# Nanobody design against an Actinomycetes EthD domain-containing protein

Target, an EthD domain-containing protein from Actinomycetes: MPKLIGLFHRKDGLSAAEFRDYYENHHAPFAMSHFAHLFASYTRNYVDAPYADDGAPSHHDGVDVVTEIVFHDESAMHEMFAMAEQDPSLRGAIAADEAAFMNREANRILLVTDHESSAGPGPAEY

Starting nanobody, numbered sequentially along the chain: QVQLVESGGGLVQPGGSLRLSCAASRSINDNTSVGWYRQAPGKERESVASHLPFNFLMYADSVKGRFTISRDNAKNTVYLQMNSLKPEDTAVYYCTTNGFSDAEDSWGQGTQVTVSS

A model of the two together, with the target as the first chain:
Amino acid sequence: MPKLIGLFHRKDGLSAAEFRDYYENHHAPFAMSHFAHLFASYTRNYVDAPYADDGAPSHHDGVDVVTEIVFHDESAMHEMFAMAEQDPSLRGAIAADEAAFMNREANRILLVTDHESSAGPGPAEY
Amino acid sequence: QVQLVESGGGLVQPGGSLRLSCAASRSINDNTSVGWYRQAPGKERESVASHLPFNFLMYADSVKGRFTISRDNAKNTVYLQMNSLKPEDTAVYYCTTNGFSDAEDSWGQGTQVTVSS
């Protein structure tokens, strides 16, 4: 199942709470209204606390959300991009909605390959 | 902000081949859709071939098996290899780019392809 990762930044002047509220109540429903049939899962991971190894500012450039989209198959992923490529109105609507709450110039989209280790039984209580 | 310049058009006999090139003024990355459109006199502009993000290729039914789109990101260039050309392929061919959430496309000026019997 193909997986896309979105690394997104909140628009200047928005609080983290305002950013999350817009994403969950406006943008995610908007995306679902067009693309829900293509998604096997759609997850927004809001950053609570960035980790920095050396105490320096994080190298993820202040990412506010890590969005995950898993498609049913490669054909479903291709269909999403084909829909947008063929419909300037749809692309304009997406752009306008993103501009309401994102710093769009900082946005990054990655196609990823998952690798997973088996989970342990958990820490033993003593 | 991206300027696109097409080249490689010309006059060719039916059954012949041409390779169109489209040079971009800036780096184009794998997340940018690039495509070729054509417009014949008196007809609406139509999509011919598209190179969508993550190496997804689309072709119009009328050109499937005869035309091949490719891109060379190191040279900021998009290509359209046109084989087995027919008189009905005569048109001005335009190169275009857009992003997934770009409201507007970038377009070149076009290059004339004439297939003459």
């Amino acid at each position: 199942m193909p997986k896309l990762i979105g690394l997104f930044h909140r628009k200047d002047g928005l609080s983290a709470a305002e950013f999350r509220d817009y994403y969950e109540n406006h943008h995610a429903p908007f995306a679902m209204s067009h693309f829900a049939h293509l998604f096997a899962s759609y997850t927004r991971n809001y950053v609570d606390a960035p980790y920095a190894d050396d105490g320096a500012p994080s190298h993820h450039d202040g990412v506010d959300v890590v969005t995950e989209i898993v498609f049913h198959d490669e054909s479903a992923m291709h269909e999403m991009f084909a829909m947008a490529e063929q419909d300037p109105s749809l692309r304009g609507a997406i752009a306008a909605d993103e501009a309401a709450f994102m710093n769009r110039e900082a946005n990054r989209i990655l196609l990823v390959t998952d690798h997973e280790s088996s989970a342990g039984p958990g820490p033993a209580e003593y | 902000q991206v300027q696109l310049v097409e080249s490689g058009g010309g006059l060719v006999q039916p059954g012949g081949s041409l390779r169109l090139s489209c040079a971009a003024s800036r780096s184009i990355n794998d997340n940018t859709s690039v495509g070729w459109y054509r417009q014949a006199p008196g007809k609406e502009r139509e999509s011919v071939a598209s190179h969508l993000p993550f190496n997804f290729l689309m072709y119009a039914d009328s050109v499937k098996g005869r035309f091949t789109i490719s891109r060379d990101n190191a040279k900021n260039t998009v290509y359209l290899q046109m084989n087995s050309l027919k008189p009905e392929d005569t048109a001005v061919y335009y190169c275009t780019t857009n992003g997934f959430s770009d409201a507007e496309d970038s377009w070149g000026q076009g290059t004339q392809v004439t297939v003459s019997s």

All structures and binding effects here are model predictions, and experiments might show something different.

## CDR3 at the target's R91 and R104

The first variant changes N to H at position 98, in CDR3, and predicted binding is about the same. The binder's N98 rests against target R91. Histidine keeps that contact and adds hydrogen bonds to target E85 and R91, while binder D102 gains a salt bridge with target R104 and binder L52 leaves target A82. Extra polar contacts need not pay off, perhaps because they replace bonds to water. The starting design remains the baseline.

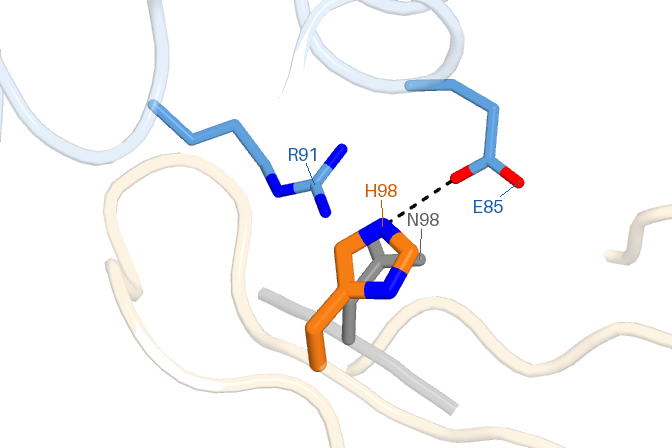
N to H at position 98 beside target E85 and R91, with the old side chain gray, the new one orange and target residues blue. Throughout, dashed lines are the polar contacts of just the one model drawn; the text follows the consensus of the predictions, so the two can differ.

Changing S to R at position 101 and D to N at position 105, both in CDR3, gives a poorer predicted binder. The small S101 sits against target I94 and hydrogen bonds to target E98 and R104. Arginine keeps backbone-mediated bonds to R104 and reaches target I109, but gives up I94 and E98. At 105, a salt bridge with target R91 becomes a hydrogen bond. Both mutations add net positive charge near target arginines, and either could be responsible. Neither is kept.

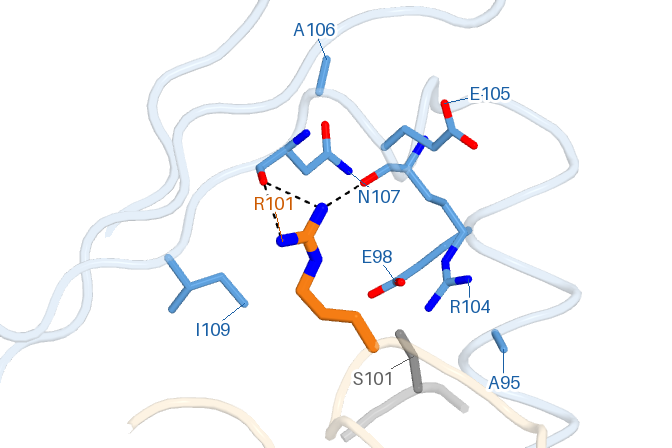
S to R at position 101, with target residues including E98, R104 and I109.

## CDR1 and CDR2 near the target's I109 and F81

N to L at position 31, in CDR1, is predicted to stabilize the complex. Asparagine only grazes target I109, a strand residue, whereas leucine settles against it. A nonpolar side chain probably suits this hydrophobic neighbor better than an amide does. The gain comes even though binder S50 loses its hydrogen bond to target E85, and L31 enters the baseline.

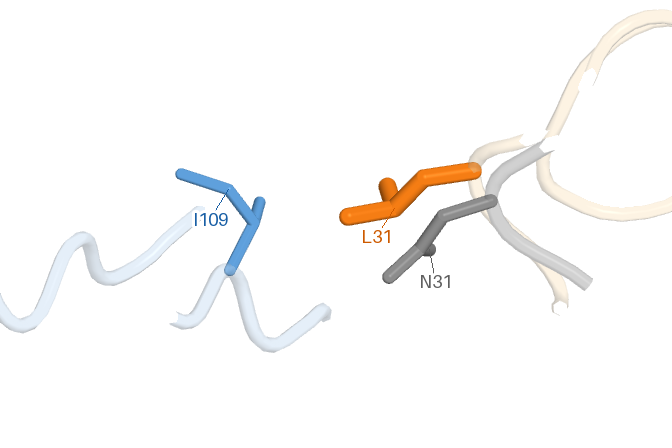
N to L at position 31, next to target I109.

The next variant combines S to K at position 33 in CDR1 with L to I at position 52 and P to V at position 53 in CDR2. The result is a large predicted loss. In the baseline, S33 skims target E85, L52 lies across target F81, A82 and E85, and P53 meets F81. The variant cannot be placed reliably on the target, so there are no new contacts to explain the loss, and it is dropped.

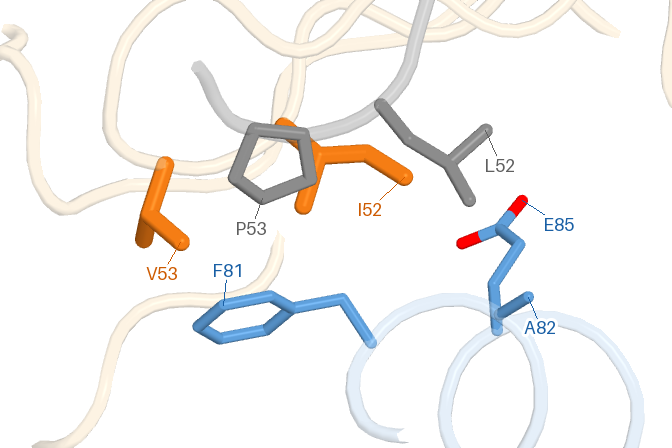
L to I at position 52 and P to V at position 53, with target F81, A82 and E85.

## CDR3 along the target's R91 helix

A to P at position 103 leaves predicted binding essentially unchanged. Alanine brushes target P88, R91 and G92, and proline does the same while also coming near A95. The loop seems to accept the more rigid residue without forming any firm contact through it. The baseline keeps alanine.

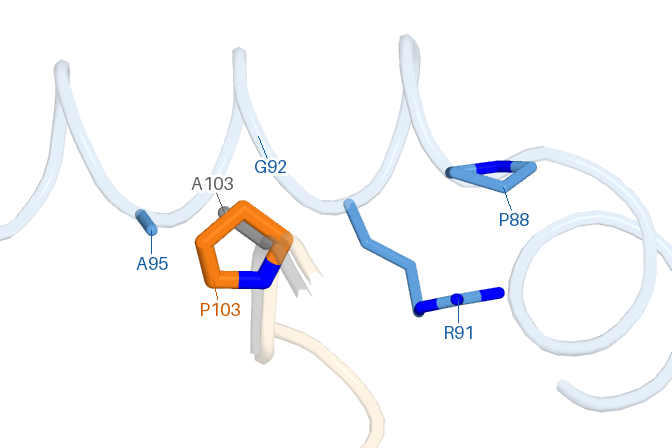
A to P at position 103, with target P88, R91, G92 and A95.

G to Y at position 99 is predicted to destabilize the complex. Glycine lies just within reach of target R91, and tyrosine finds no lasting partner. Next door, binder F100 loses target F35, M80 and I94. In this version of the loop, replacing glycine may disturb the seating of that aromatic ring, and the mutation is set aside.

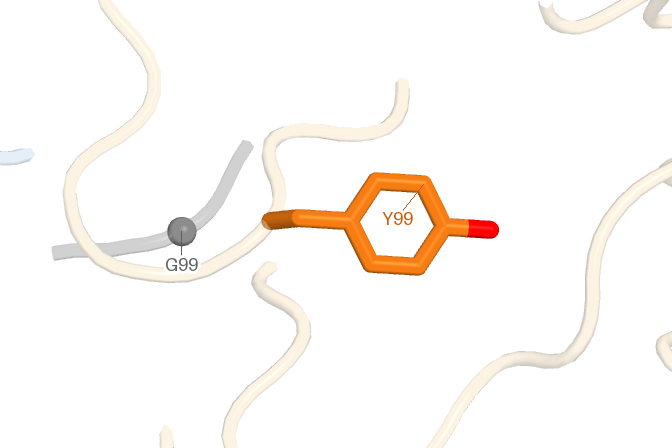
G to Y at position 99, with no target residue close enough to be drawn.

Pairing S to T at position 33 with N to H at position 98 produces a predicted loss. Threonine, like serine, makes only glancing contact with target E85. H98 stays against target R91 and hydrogen bonds to E85. Binder S50 and D102 gain polar contacts with target E85 and R104 respectively, while binder F54 leaves target M77. Histidine alone was neutral on the earlier baseline, which casts some suspicion on threonine, but the contacts offer no clear cause. Neither mutation carries forward.

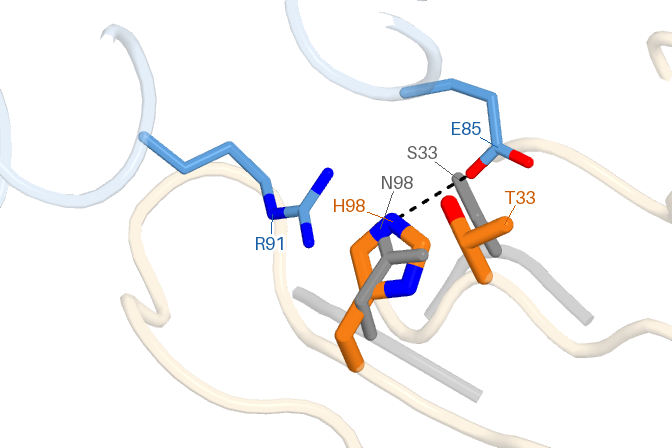
N to H at position 98 and S to T at position 33, with target E85 and R91.

With M to K at position 58 in CDR2, plus F to W at position 100 and A to P at position 103, the design is a better predicted binder. M58 lightly contacts target A82 and Q86, and lysine holds no consistent contact. W100 occupies the same hydrophobic site as phenylalanine, against target F35, M80, F81, A84 and I94, and P103 now rests on target G92. Binder L31 also gains target F81, and binder S101 gains target A95. The larger ring may fill its site better, but it is not tested alone, and proline was neutral by itself. All three mutations join the baseline.

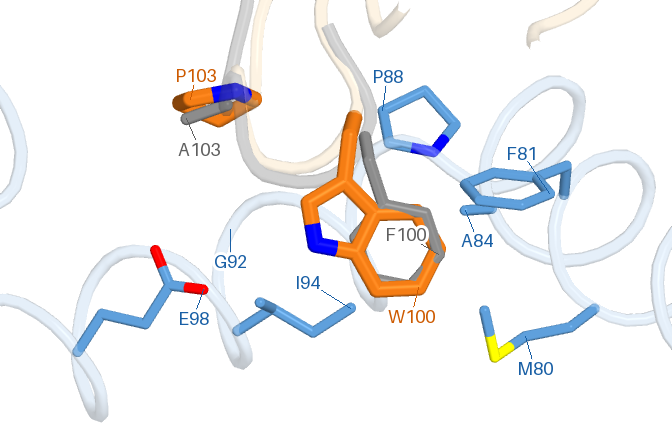
F to W at position 100 and A to P at position 103, with target residues including M80, F81, A84, G92 and I94.

## CDR2 around the target's F81 and L111

Three CDR2 mutations come next: P to A at position 53, F to M at position 54 and F to M at position 56. Together they are predicted to destabilize the complex strongly. A53 retains target F81, and M56 retains target H78. M54 keeps target F81 and L111 but trades L4 for M77. Binder L52 and P103 lose target A82 and G92 respectively. Much of the contact pattern survives, so the cost may lie in replacing rigid rings with more flexible residues. The baseline stands.

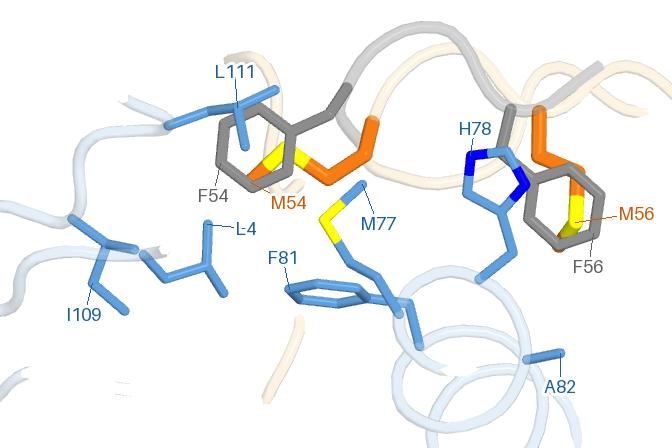
F to M at positions 54 and 56, with target residues including L4, M77, H78, F81 and L111.

F to S at position 54, together with E to Y at position 104 and D to V at position 105 in CDR3, makes a much poorer predicted binder. Where F54 nestles among target L4, F81 and L111, serine only skirts the site. Binder position 104 stays marginal to target R91 with either residue, and V105 cannot form aspartate's salt bridge with it. Binder L31 picks up target L111 and binder L52 picks up target F81, evidently too little to offset the likely costs of the missing ring and charge. The variant is discarded.

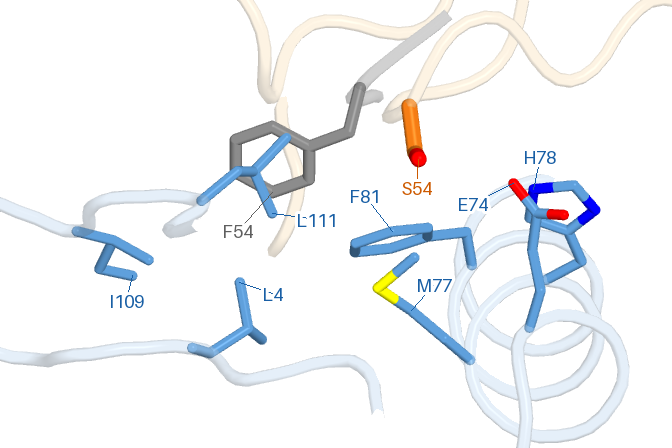
F to S at position 54, with target residues including L4, M77, F81 and L111.

L to V at position 52 has no appreciable effect on predicted binding. Leucine contacts target A82 and E85, and the shorter valine contacts F81 and E85. Binder F56 takes over A82, and binder K58 forms a salt bridge with E85. Neighbors appear able to compensate for a smaller aliphatic residue here. L52 stays.

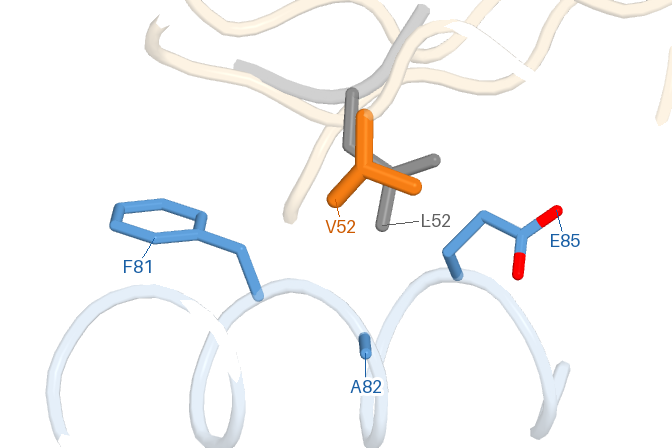
L to V at position 52, with target F81, A82 and E85.

For F to Y at position 54, the prediction is again about level with the baseline. Tyrosine preserves the ring's contacts with target L4, F81 and L111 and adds M77. The site seems to have room for the hydroxyl without rewarding it, so F54 is retained.

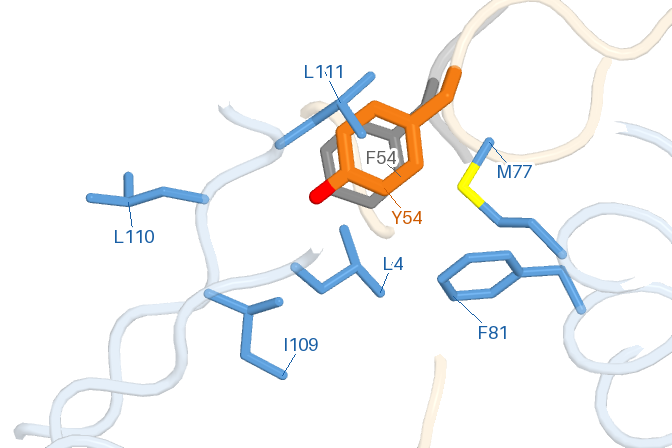
F to Y at position 54, with target residues including L4, M77, F81 and L111.

A variant with P to W at position 53 and E to D at position 104 shows a large predicted loss. In the baseline, P53 sits against target F81 and binder E104 only fringes target R91. No trustworthy bound arrangement emerges for the variant. Putting a bulky ring in place of proline is the more drastic change and may crowd F81, though the pair is not separated. Both are dropped.

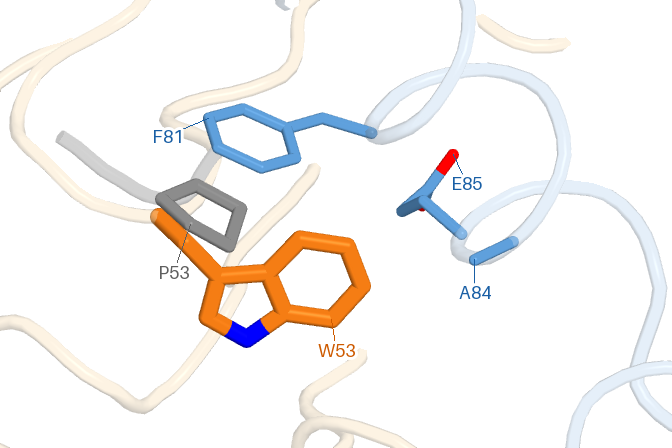
P to W at position 53, with target F81, A84 and E85.

## The three loops between the target's helices and strands

G to Y at position 99 returns alongside D to S at position 102, and the outcome is a predicted gain. Y99, like glycine, has only slight contact with target R91, and S102 keeps aspartate's backbone hydrogen bond to it. The changes appear nearby: binder P103 adds its own backbone bond to R91, and binder W100 gains target I109 while leaving F35, M80 and A84. Y99 was unfavorable in the earlier loop, so its effect may depend on its neighbors, or S102 may outweigh it. Both enter the baseline.

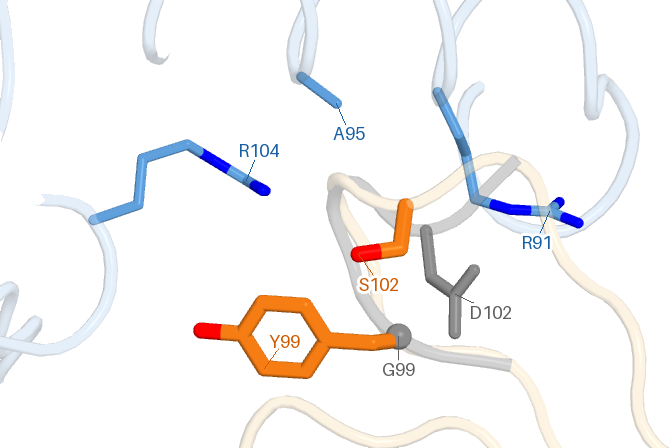
D to S at position 102 and G to Y at position 99, with target R91, A95 and R104.

On its own, L to A at position 31 makes a far poorer predicted binder. Leucine spans target F81 and I109, and alanine holds neither. Binder W100 slips from I109 back toward target M80 and A84. Binder N98 loses its bond to the backbone of target E85, and binder P103 its bond to target R91, although binder S50 regains E85. With the earlier asparagine result, this suggests that position 31 needs both hydrophobicity and reach, and may help seat CDR3. L31 stays.

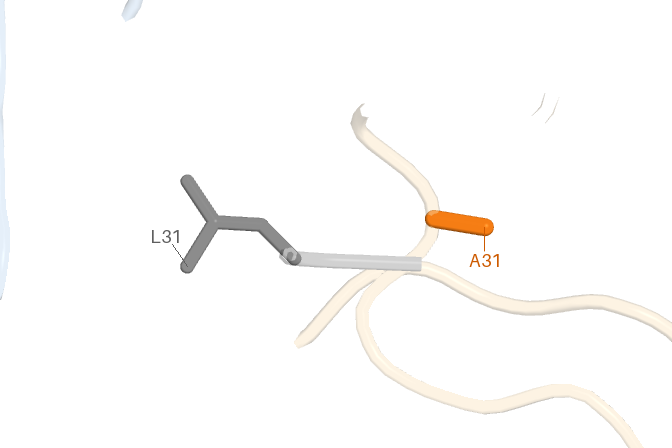
L to A at position 31, with the old binder laid onto the new pose and no target residue close enough to be drawn.

F to W at position 54 with W to S at position 100 is predicted to be strongly destabilizing. Baseline F54 fits among target L4, M77, F81 and L111, while W100 meets target F81, I94 and I109. The variant yields no dependable pose. Tryptophan may be too large for the first site and serine too small and polar for the second, but their effects cannot be told apart. The baseline is unchanged.

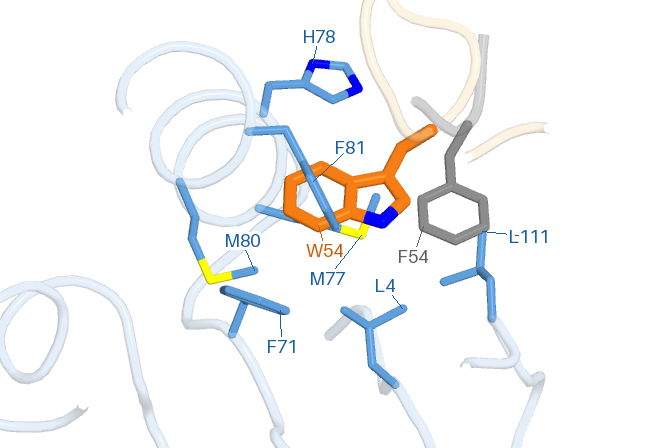
F to W at position 54, with the variant laid onto the earlier design's pose and target residues including L4, M77, F81 and L111.

Combining F to L at position 54 with S to D at position 102 gives a predicted loss. Leucine keeps target M77, F81 and L111 but, like methionine before it, misses L4. D102 retains the backbone bond to target R91 and adds a salt bridge with target R104, while binder N98 and P103 lose their hydrogen bonds to target E85 and R91 respectively. The new charge pair does not rescue the variant, and neither mutation is adopted.

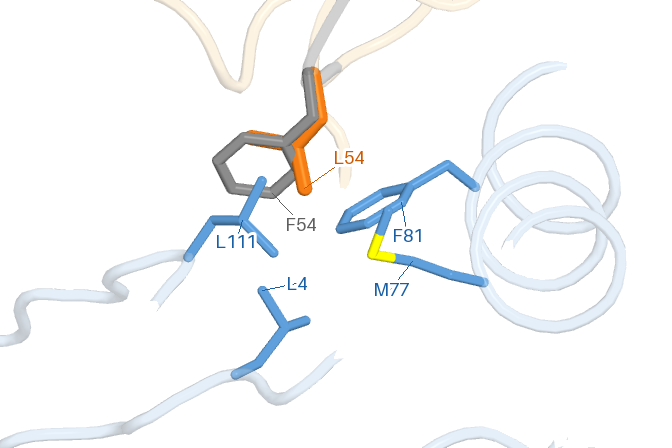
F to L at position 54, with target L4, M77, F81 and L111.

L to M at position 52, F to G at position 56 and P to R at position 103 together bring a large predicted loss. M52 keeps target E85 but not A82, and G56 has no side chain to cover target H78. R103 gives up proline's contacts with target R91 and G92, merely grazing A95. The binder shifts on the target, with binder F54 moving off L4 and onto H78, and binder S33 and N98 losing contacts with E85. Changes at both ends of the site probably unsettle the fit, and the variant is not kept.

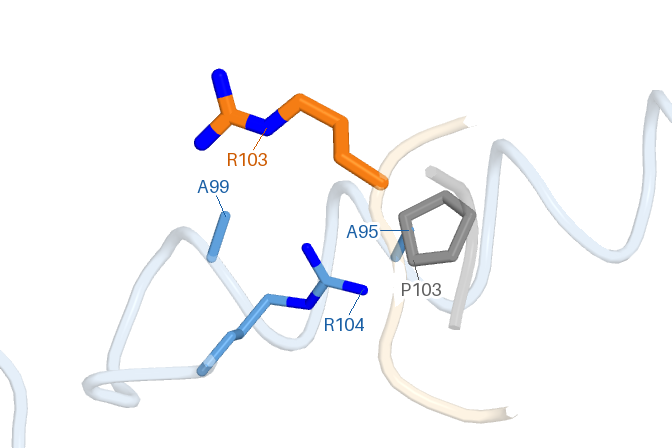
P to R at position 103, with the old binder laid onto the new pose and target A95, A99 and R104.

## The interface as a whole

The best design carries L31, K58, Y99, W100, S102 and P103. It is a far better predicted binder than the start, and its interface is modelled with confidence.

Final nanobody: QVQLVESGGGLVQPGGSLRLSCAASRSINDLTSVGWYRQAPGKERESVASHLPFNFLKYADSVKGRFTISRDNAKNTVYLQMNSLKPEDTAVYYCTTNYWSSPEDSWGQGTQVTVSS

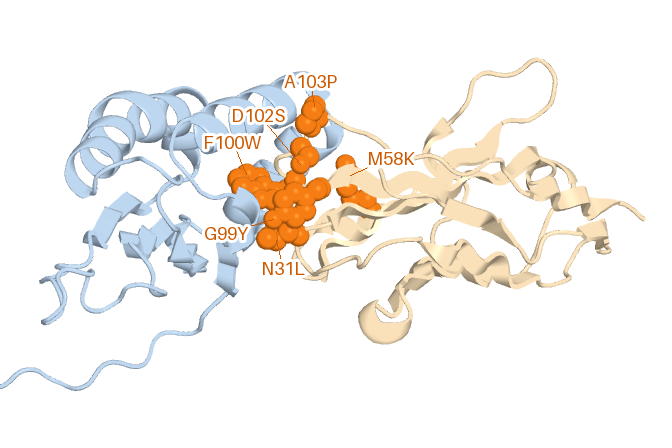
The final complex, with the target pale blue, the binder pale orange and side chains that differ from the start as orange spheres.

The predictions favor a hydrophobic core built around target F81, which binder L31, P53, F54 and W100 all contact. The clearest evidence is for leucine at 31, reaching target F81 and I109. Position 54 does best with phenylalanine or tyrosine, which reach target L4 as well as L111, and position 100 with a large aromatic beside target I94. Position 52 accepts leucine or valine. P53 and F56, the latter against target H78, are worth keeping, although they were only changed in combinations.

On the polar side, the favored CDR3 has small serines at 101 and 102, with S101 bonding to target R104. It holds target R91 through the backbone of binder S102 and P103 and a salt bridge from binder D105. The predictions argue against shrinking the hydrophobic anchors and, less directly, against adding bulk at 53 or removing the acid at 105. They also caution against counting on a new hydrogen bond or salt bridge, since several appear without any predicted gain, and against judging a CDR3 mutation apart from the loop around it.